A binder for this cytochrome c, from a candidate division NC10 bacterium, has to fit a chemically mixed surface. Nonpolar side chains and proline rings lie among charged residues and exposed backbone groups, spread over helices and loops. Covering the nonpolar parts releases water, but any polar group buried along the way needs a new partner.

The target sequence is: MSHAFAVRIGRPALAALVLTLGLGTWPSGVVAQAQAPWVAPESEKAKKNPTPSDKKTVEQGEKVAKINCVSCHGSKGKGDGPAAVALNPKPADWTSKRVQDMSDGEIFWKMTTGRGAMPAWRHLPENDRWAIVRYIRTLAGK

The starting design, a 94-residue minibinder, is: MEEIIKKALEKAKEFMGEEAFKKLKEILEGKPADITYPGSLIDKKGKAYAIFFAYKDKNNKPVAFIINLYIPKNEEPILALHNMIKGETTTEKL

Predicted starting complex, target first:
């Protein structure tokens, strides 16, 4: 009967408890202070999305995002993709007011130039990058 | 296609180094990995392949890469490589 009982009492939990009692340097140490603001130039913010605002364009944007973006941003764009657990800062939540208040040009610029863990996507066709912006707009408040 | 893939892997090895490239090869051979997200898109315009992978090395430090290979029907293939930890991206035609 019940030899499994002794295995459940072996305690990796004690190591975790000791870590939480340390002086506050867990993931926060050197990394937390290094990031400069990620701000698009005004000329880039001003760019208009040249793609049609239609279902075909949104579907193209979703297709391209599915292969390139959702590993980090998640299948619903909430910044909760399978890679997100490895990232600090976490991927942006596309459904949020913060992202949705950005201009199309700024979203496009950030995708094009990348920063840190967010790759530069300038190698993707320009209209595909703009179509992704159309797709992101459909996710507002979801 | 075989020649494009071979060249892409040579460039990936140069970019990520031997240890990370060994992990990439294990992933491509179907071995378990900590975090991986492969994907493909094939349509009239061409083919696109992407692999994200991440792991912790023997010193418990994070390693994370994205490999993107875009093969348009009427243009040269493009390889993009991203080191997510260092924030470095290279893009080149193959």
């Amino acid at each position: 009967m019940s030899h499994a009982f002794a295995v459940r009492i072996g305690r990796p939990a004690l190591a975790a408890l000791v870590l939480t009692l340390g002086l506050g340097t867990w993931p926060s140490g050197v990394v937390a202070q290094a990031q400069a603001p990620w701000v698009a130039p005004e000329s880039e913010k001003a760019k208009k999305n040249p793609t049609p605002s239609d279902k075909k364009t949104v579907e193209q944007g979703e297709k391209v995002a599915k292969i390139n973006c959702v590993s980090c941003h998640g299948s619903k764009g909430k910044g909760d993709g399978p890679a997100a657990v490895a990232l600090n800062p976490k991927p942006a939540d596309w459904t949020s007011k913060r992202v949705q208040d950005m201009s199309d040009g700024e979203i496009f610029w950030k995708m094009t130039t990348g920063r840190g863990a967010m790759p530069a996507w300038r190698h993707l066709p320009e209209n595909d990058r703009w179509a992704i912006v159309r797709y992101i707009r459909t996710l507002a408040g979801k | 296609m075989e020649e494009i893939i071979k060249k892409a892997l040579e460039k990936a090895k140069e970019f990520m180094g031997e240890e990370a490239f060994k992990k990439l090869k294990e992933i491509l051979e179907g071995k378990p990995a900590d975090i991986t997200y492969p994907g493909s898109l094939i349509d009239k315009k061409g083919k696109a392949y992407a692999i994200f992978f991440a792991y912790k090395d023997k010193n418990n430090k994070p390693v994370a890469f994205i490999i993107n290979l875009y093969i348009p029907k009427n243009e040269e293939p493009i390889l993009a490589l991203h080191n997510m930890i260092k924030g470095e991206t290279t893009t080149e035609k193959l």

Nothing here is measured in a laboratory: the structures and the effect of each substitution come from computational prediction. The binder meets the target mainly through side chains on its β-strands. Each variant changes one binder residue in the working design, meaning the best design so far, and is compared with it.

## Variant 1: L41A

Leu41, on the binder's first strand, rests against Lys63 and Val64 in a target helix. Shortening it to alanine is predicted to diminish binding. Ala41 touches only the target's Ile67, and its methyl group probably covers too little of the helix to replace leucine.

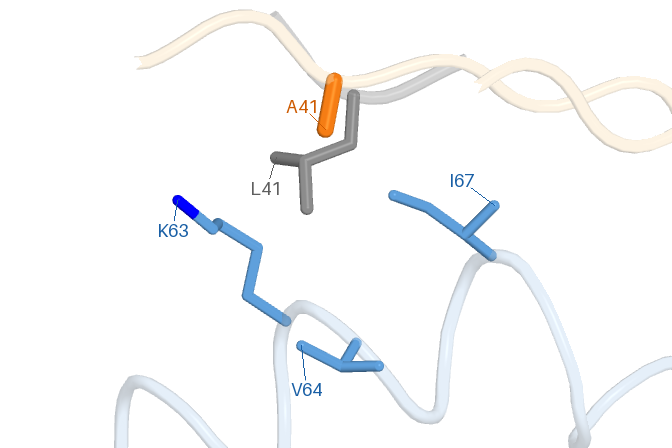
L41A, with the old side chain in gray, the new one in orange, and target residues Lys63, Val64 and Ile67 in blue. In every panel, a dashed line is a polar contact in that particular model; the text goes by what most predictions agree on, which may be fewer bonds.

## Variant 2: L41K

Lysine now replaces the same leucine beside the target's Lys63 and Val64. Computed binding is about unchanged, and Leu41 stays. The binder settles differently, with Lys41 against the target's Ile67 and the binder's Tyr37 parted from target Val70. Lysine's methylene chain may supply nonpolar surface that alanine lacks.

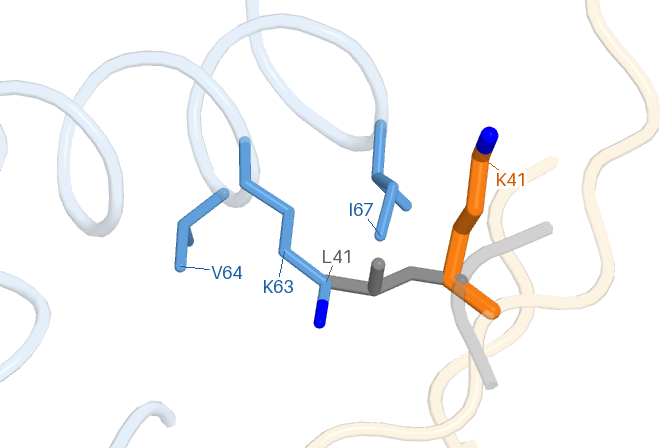
L41K beside target residues Lys63, Val64 and Ile67.

## Variant 3: K45R

Lys45, in a binder loop, only grazes the target's Gln60. With arginine here, computed binding goes up. Arg45 forms a salt bridge with the target's Asp128. Both side chains are positive, so the likely advantage is geometric: arginine reaches farther, and its flat guanidinium group pairs well with a carboxylate. K45R enters the working design.

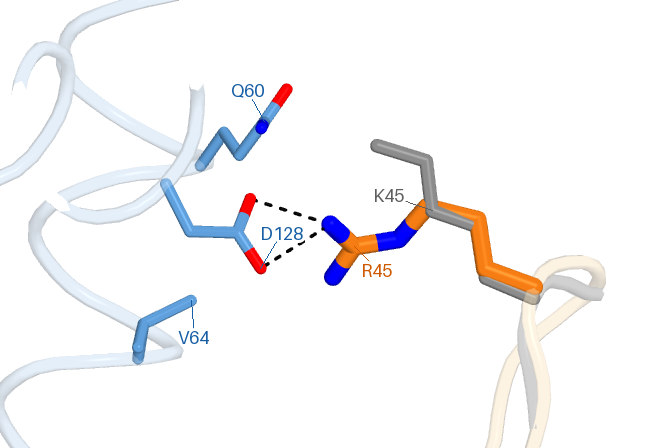
K45R with target residues Gln60, Val64 and Asp128.

## Variant 4: Y70R

Tyr70, on the binder's third strand, lies against the target's Pro125. Arginine in its place is predicted to boost binding. Arg70 keeps the proline contact and adds a hydrogen bond to the backbone of target His123. The binder's Thr89 also comes to rest on target Ala120 and hydrogen-bonds to its backbone. The gain plausibly comes from securing this loop while preserving nonpolar contact. Y70R is carried forward.

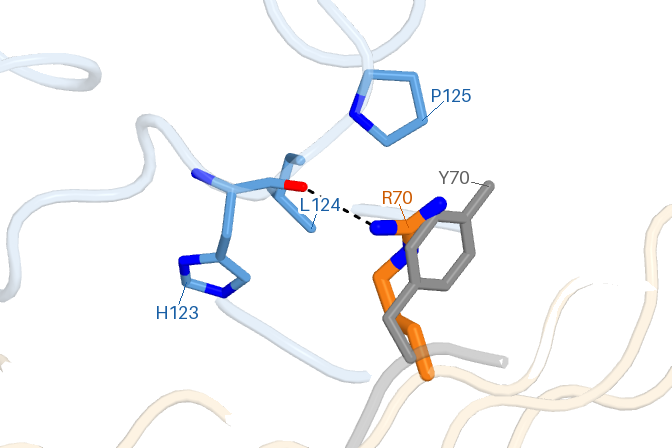
Y70R near target residues His123, Leu124 and Pro125.

## Variant 5: R45T

Threonine replaces Arg45, the binder's salt-bridge partner for target Asp128. Computed binding goes down. Short and uncharged, Thr45 makes no lasting contact with the target. A hydrogen bond appears between binder Asn68 and target His123, but apparently cannot make up for the lost ion pair.

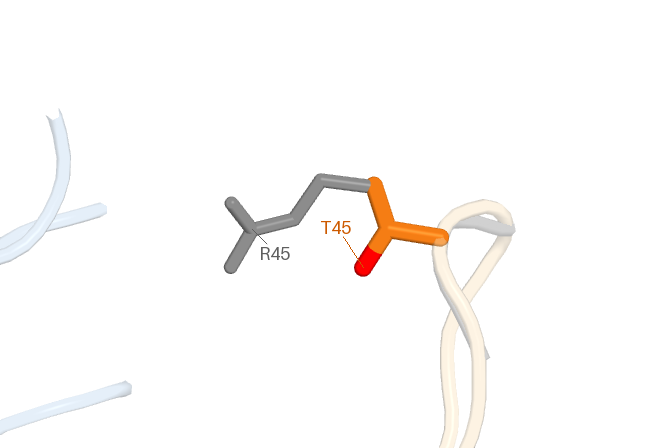
R45T, with the old binder superimposed on the new pose and no target residue near enough to draw.

## Variant 6: D43W

Asp43, on the binder's first strand, has no consistent contact with the target. Changing it to tryptophan is predicted to diminish binding sharply. The variant cannot be placed reliably on the target, so its contacts offer no explanation. Either the added bulk or the loss of aspartate could be responsible.

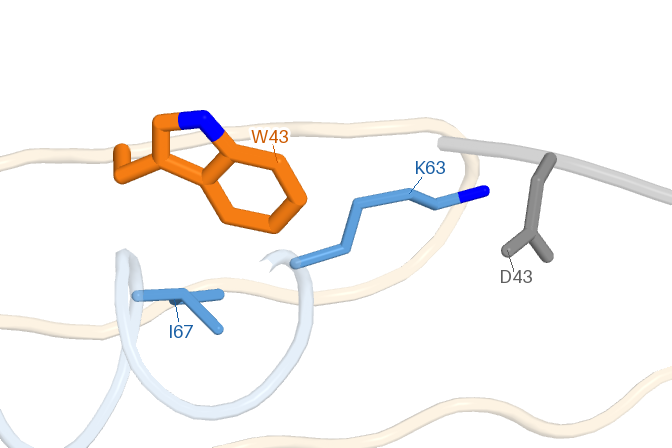
D43W, superimposed on the earlier design's pose, with target residues Lys63 and Ile67.

## Variant 7: R45S

Serine takes the place of Arg45, which pairs with the target's Asp128. This is predicted to diminish binding. Ser45 finds no stable partner, and the binder moves, its Asn68 gaining contact with target Trp121 and a hydrogen bond to target His123. Together with lysine and threonine, serine suggests that this position needs both positive charge and reach.

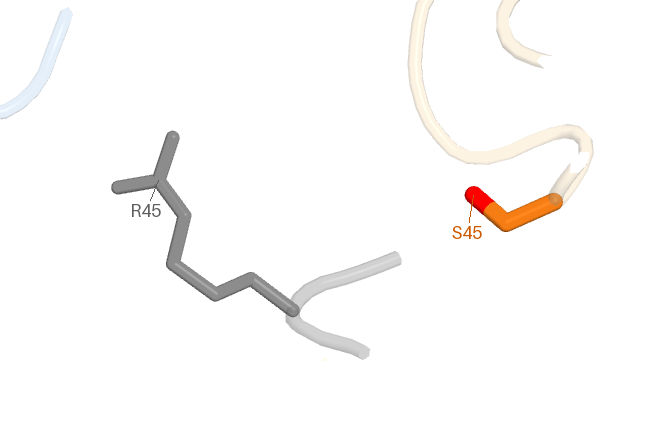
R45S, with the old binder superimposed on the new pose and no target residue within drawing range.

## Variant 8: D43Q

The binder's Asp43, which lacks a regular target partner, becomes glutamine. Computed binding falls steeply. Gln43 just brushes the target's Lys66 and Ile67, and the binder changes position. Its Asn68 gains a hydrogen bond to target His123, while its Thr89 loses the one to target Ala120. Since glutamine is much smaller than tryptophan, bulk alone is an unlikely explanation.

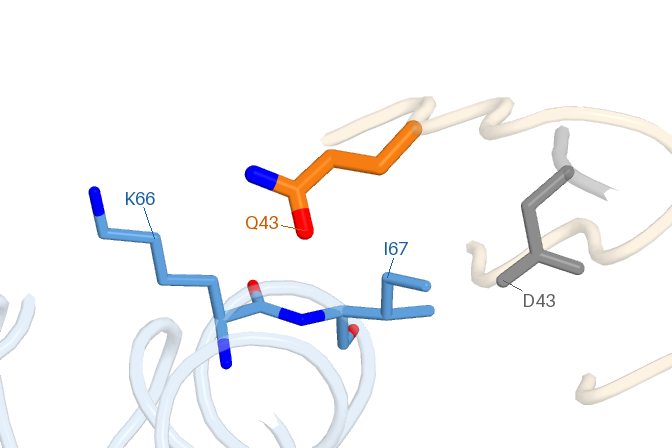
D43Q, with the old binder superimposed on the new pose, near target residues Lys66 and Ile67.

## Variant 9: D43S

Serine, small and polar, now replaces Asp43, which has no direct hold on the target. Computed binding goes down, though less than with tryptophan or glutamine. Ser43 also stays clear of the target, and the binder's Ala50 loses contact with target Ile67. Aspartate may act indirectly, by shaping the binder locally or by attracting the target's nearby lysines from a distance.

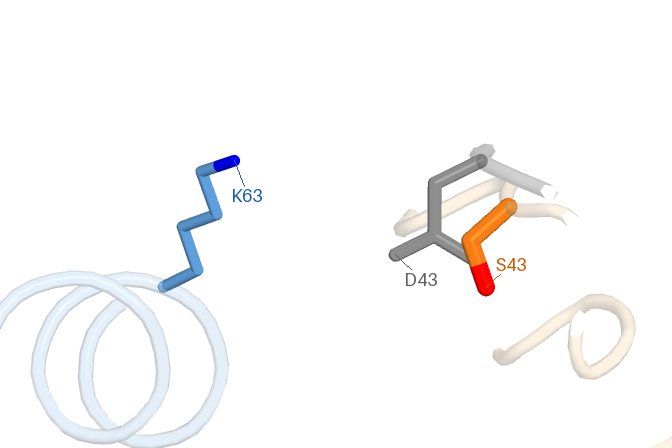
D43S and target residue Lys63.

## Variant 10: M84F

Met84, in a binder loop, nestles against the target's Leu87 and Ala117. Phenylalanine leaves predicted binding about level, and methionine is retained. The ring keeps both contacts and also reaches target Cys72 and Pro119, but the binder's Ile66 loses its own contact with that proline. The substitution seems to redistribute packing without a net gain.

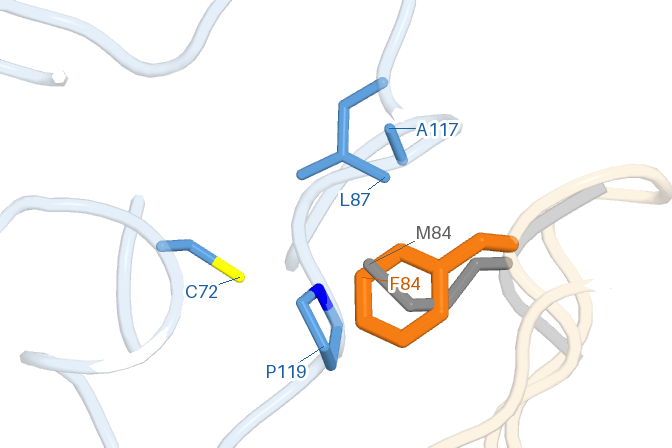
M84F among target residues Cys72, Leu87, Ala117 and Pro119.

## Variant 11: I66V

Ile66, on the binder's third strand, touches the target's Pro119. Trimming it to valine makes little difference to computed binding, so isoleucine remains. Val66 still meets the proline, which suggests that either β-branched nonpolar side chain can serve here.

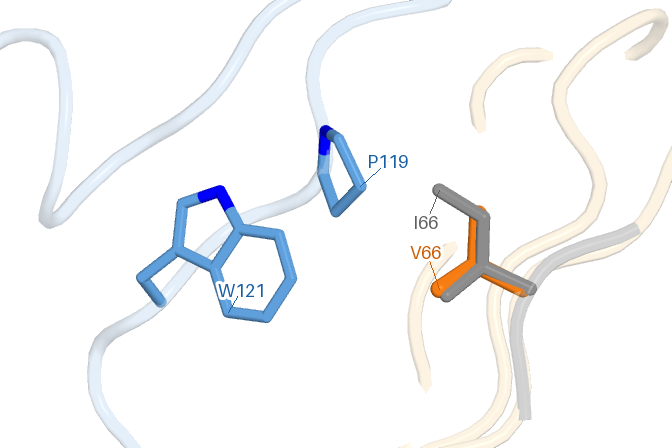
I66V beside target residues Pro119 and Trp121.

## Variant 12: T91K

Thr91, on the binder's fifth strand, leans against the target's His123. Substituting lysine is predicted to diminish binding. Lys91 still touches the histidine, but the nearby binder residue Thr89 loses both its packing and its hydrogen bond with target Ala120. The longer, charged side chain may disturb how this strand sits against the loop.

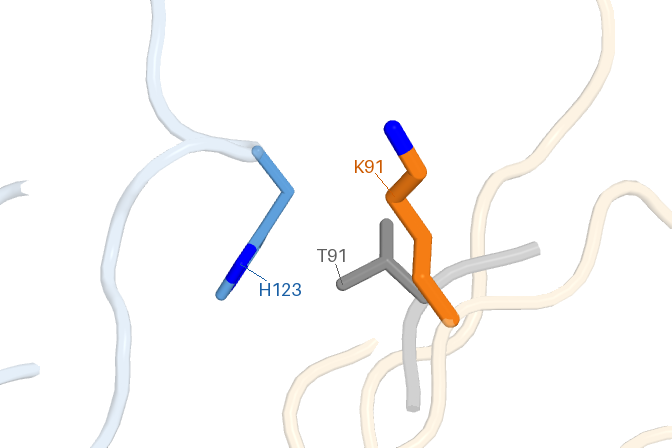
T91K next to target residue His123.

## Variant 13: Y49K

Tyr49, on the binder's second strand, makes only glancing contact with the target's Ile67. When it becomes lysine, computed binding drops heavily. No dependable arrangement of the complex emerges, and so slight an original contact does not explain the loss. The aromatic ring may support the binder's own structure, or a positive charge may be unwelcome near the target's lysine-bearing helix.

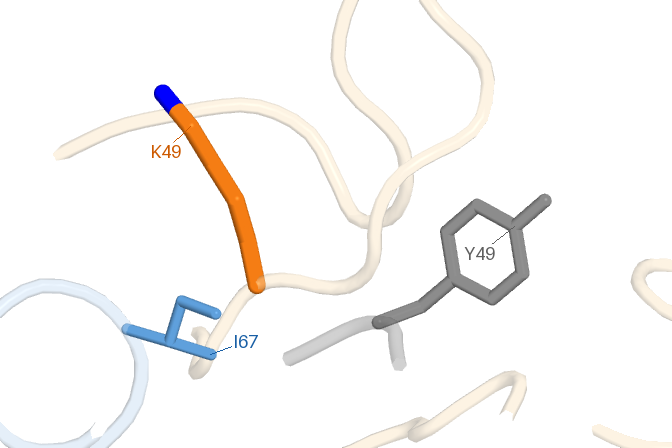
Y49K near target residue Ile67.

## Variant 14: D43A

Alanine replaces the binder's Asp43, still without a persistent target contact. The change is predicted to diminish binding greatly. Ala43 meets target Ile67, and the binder is repositioned. Its Leu41 gains target Ser71, while its Tyr37 loses Ser71 and Pro82. Binder Arg45 leaves target Asp128 and lands against target Lys63, bringing like charges together.

All four replacements of Asp43 remove a negative charge, and all lower computed binding. Aspartate plausibly helps hold this part of the binder in register, a role that a small polar serine may partly fill.

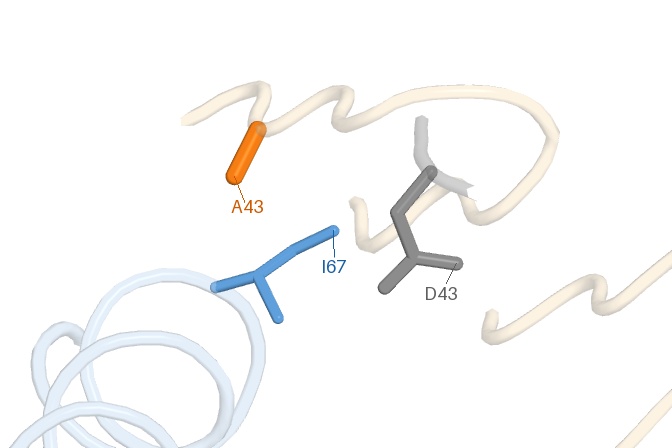
D43A, with the old binder superimposed on the new pose, beside target residue Ile67.

## Variant 15: G87N

Gly87, on the binder's fifth strand, lightly touches the target's Gly116. With asparagine here, computed binding goes down. Asn87 makes fuller contact with Gly116, but binder Thr89 loses its hydrogen bond and packing with target Ala120. Glycine may permit a close approach or a backbone shape that a side chain hinders.

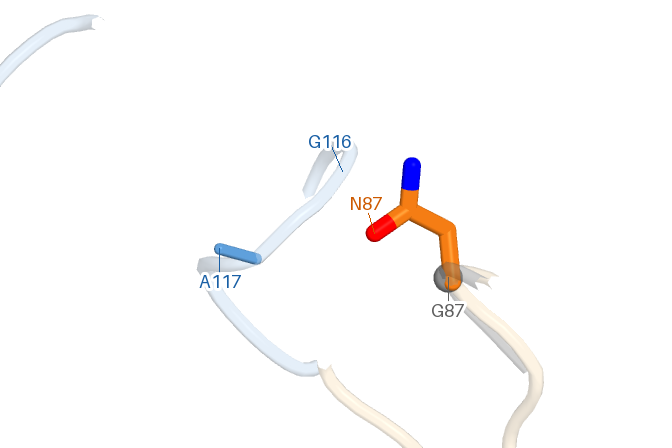
G87N beside target residues Gly116 and Ala117.

## Variant 16: S40P

Ser40, on the binder's first strand, skims the target's Ile67. Proline at this position is predicted to diminish binding. Pro40 skims Ile67 too, but contacts change elsewhere: binder Tyr37 loses target Pro82 and binder Thr89 loses target Ala120, while binder Asn68 gains target Trp121 and His123. Proline restricts the backbone and lacks an amide hydrogen, so it probably distorts the strand.

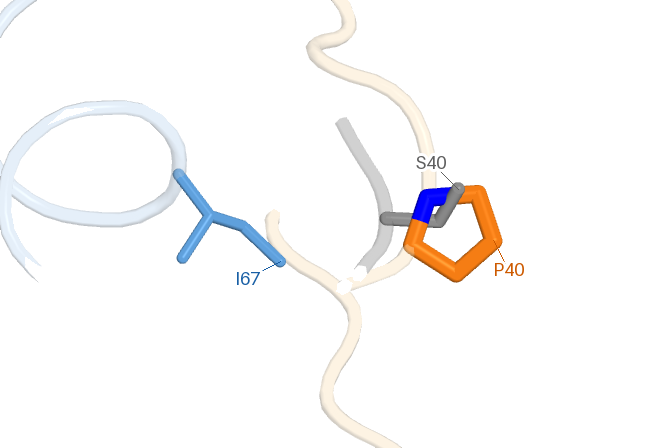
S40P near target residue Ile67.

## Variant 17: L41R

In the current working design, Leu41 lies against the target's Lys63 and Ile67. Replacing it with arginine brings computed binding down. Arg41 retains only a faint contact with Ile67. Lysine was tolerated here, albeit in the starting design, so positive charge alone is a poor explanation. More likely, this position needs a good stretch of hydrocarbon against the helix, which alanine lacks and arginine fails to seat.

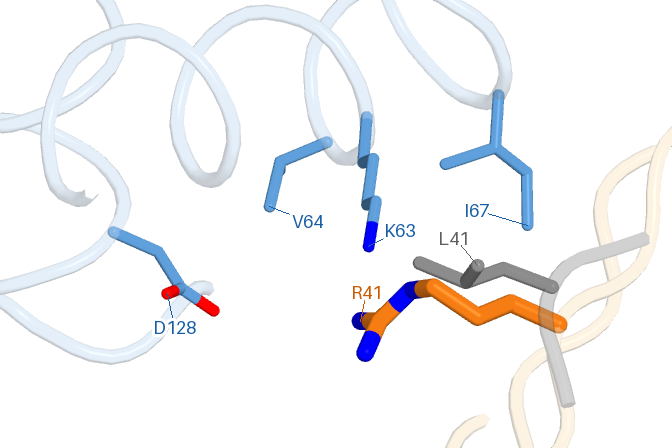
L41R with target residues Lys63, Val64, Ile67 and Asp128.

## Variant 18: P62W

Pro62, on the binder's third strand, makes no sustained contact with the target. Tryptophan here is predicted to boost binding substantially. Trp62 lies across the target's Val85 and Ala86, and binder Ile35 gains contact with target Pro82, although binder Thr89 loses its hydrogen bond to target Ala120. The broad indole ring probably buries nonpolar surface that proline left uncovered, and removing proline may also relax the strand. P62W joins the working design.

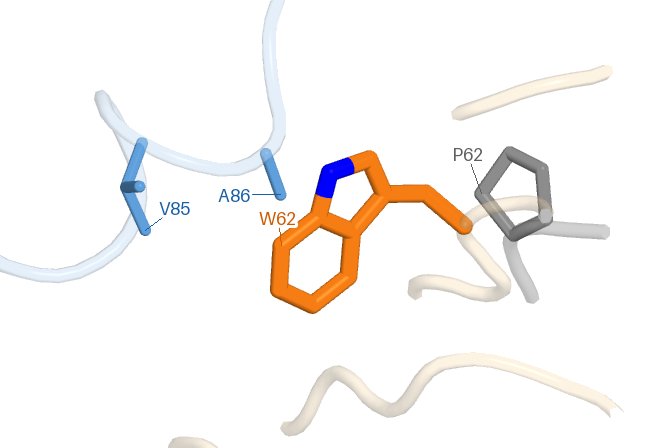
P62W beside target residues Val85 and Ala86.

## The final design

The best design overall carries K45R, Y70R and P62W. Its computed binding is far stronger than that of the starting design, and its interface is predicted with confidence.

Its sequence is: MEEIIKKALEKAKEFMGEEAFKKLKEILEGKPADITYPGSLIDKRGKAYAIFFAYKDKNNKWVAFIINLRIPKNEEPILALHNMIKGETTTEKL

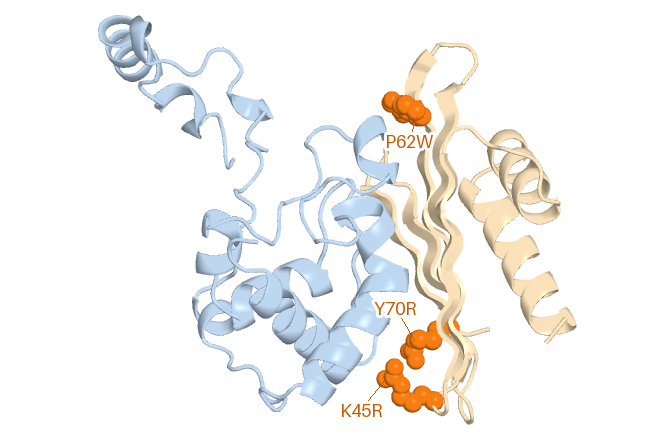
The final complex, with the target in pale blue, the binder in pale orange, and side chains that differ from the start as orange spheres.

## What this target asks of a binder

The predictions favor broad nonpolar coverage of the target's helices. Binder Leu41 and Ala50 cover Ile67, with the leucine also reaching Lys63 and Val64. Binder Ile35, Tyr37 and Phe52 together cover target Ser71, Pro82 and Ala83, and a large aromatic residue at position 62 extends the interface over target Val85 and Ala86.

Along the target's loops, modest nonpolar side chains suffice. Isoleucine or valine at binder position 66 meets Pro119, methionine or phenylalanine at 84 meets Leu87 and Ala117, and binder Ala80 and Thr91 rest against His123.

The favored polar groups have specific partners. Binder Arg45 pairs with target Asp128, and binder Arg70 bonds to the backbone of His123 while covering Pro125. Binder His82 bonds to the backbone of target Gly116 and Ala117, and the binder's Asn68 to the target's Asn68, though neither is tested by substitution.

The predictions disfavor short neutral residues at binder position 45, alanine or arginine at 41, proline at 40, asparagine at 87, and lysine at 49 or 91. They particularly favor keeping Asp43 and Tyr49: both scarcely touch the target, yet replacing them produces the largest losses in computed binding.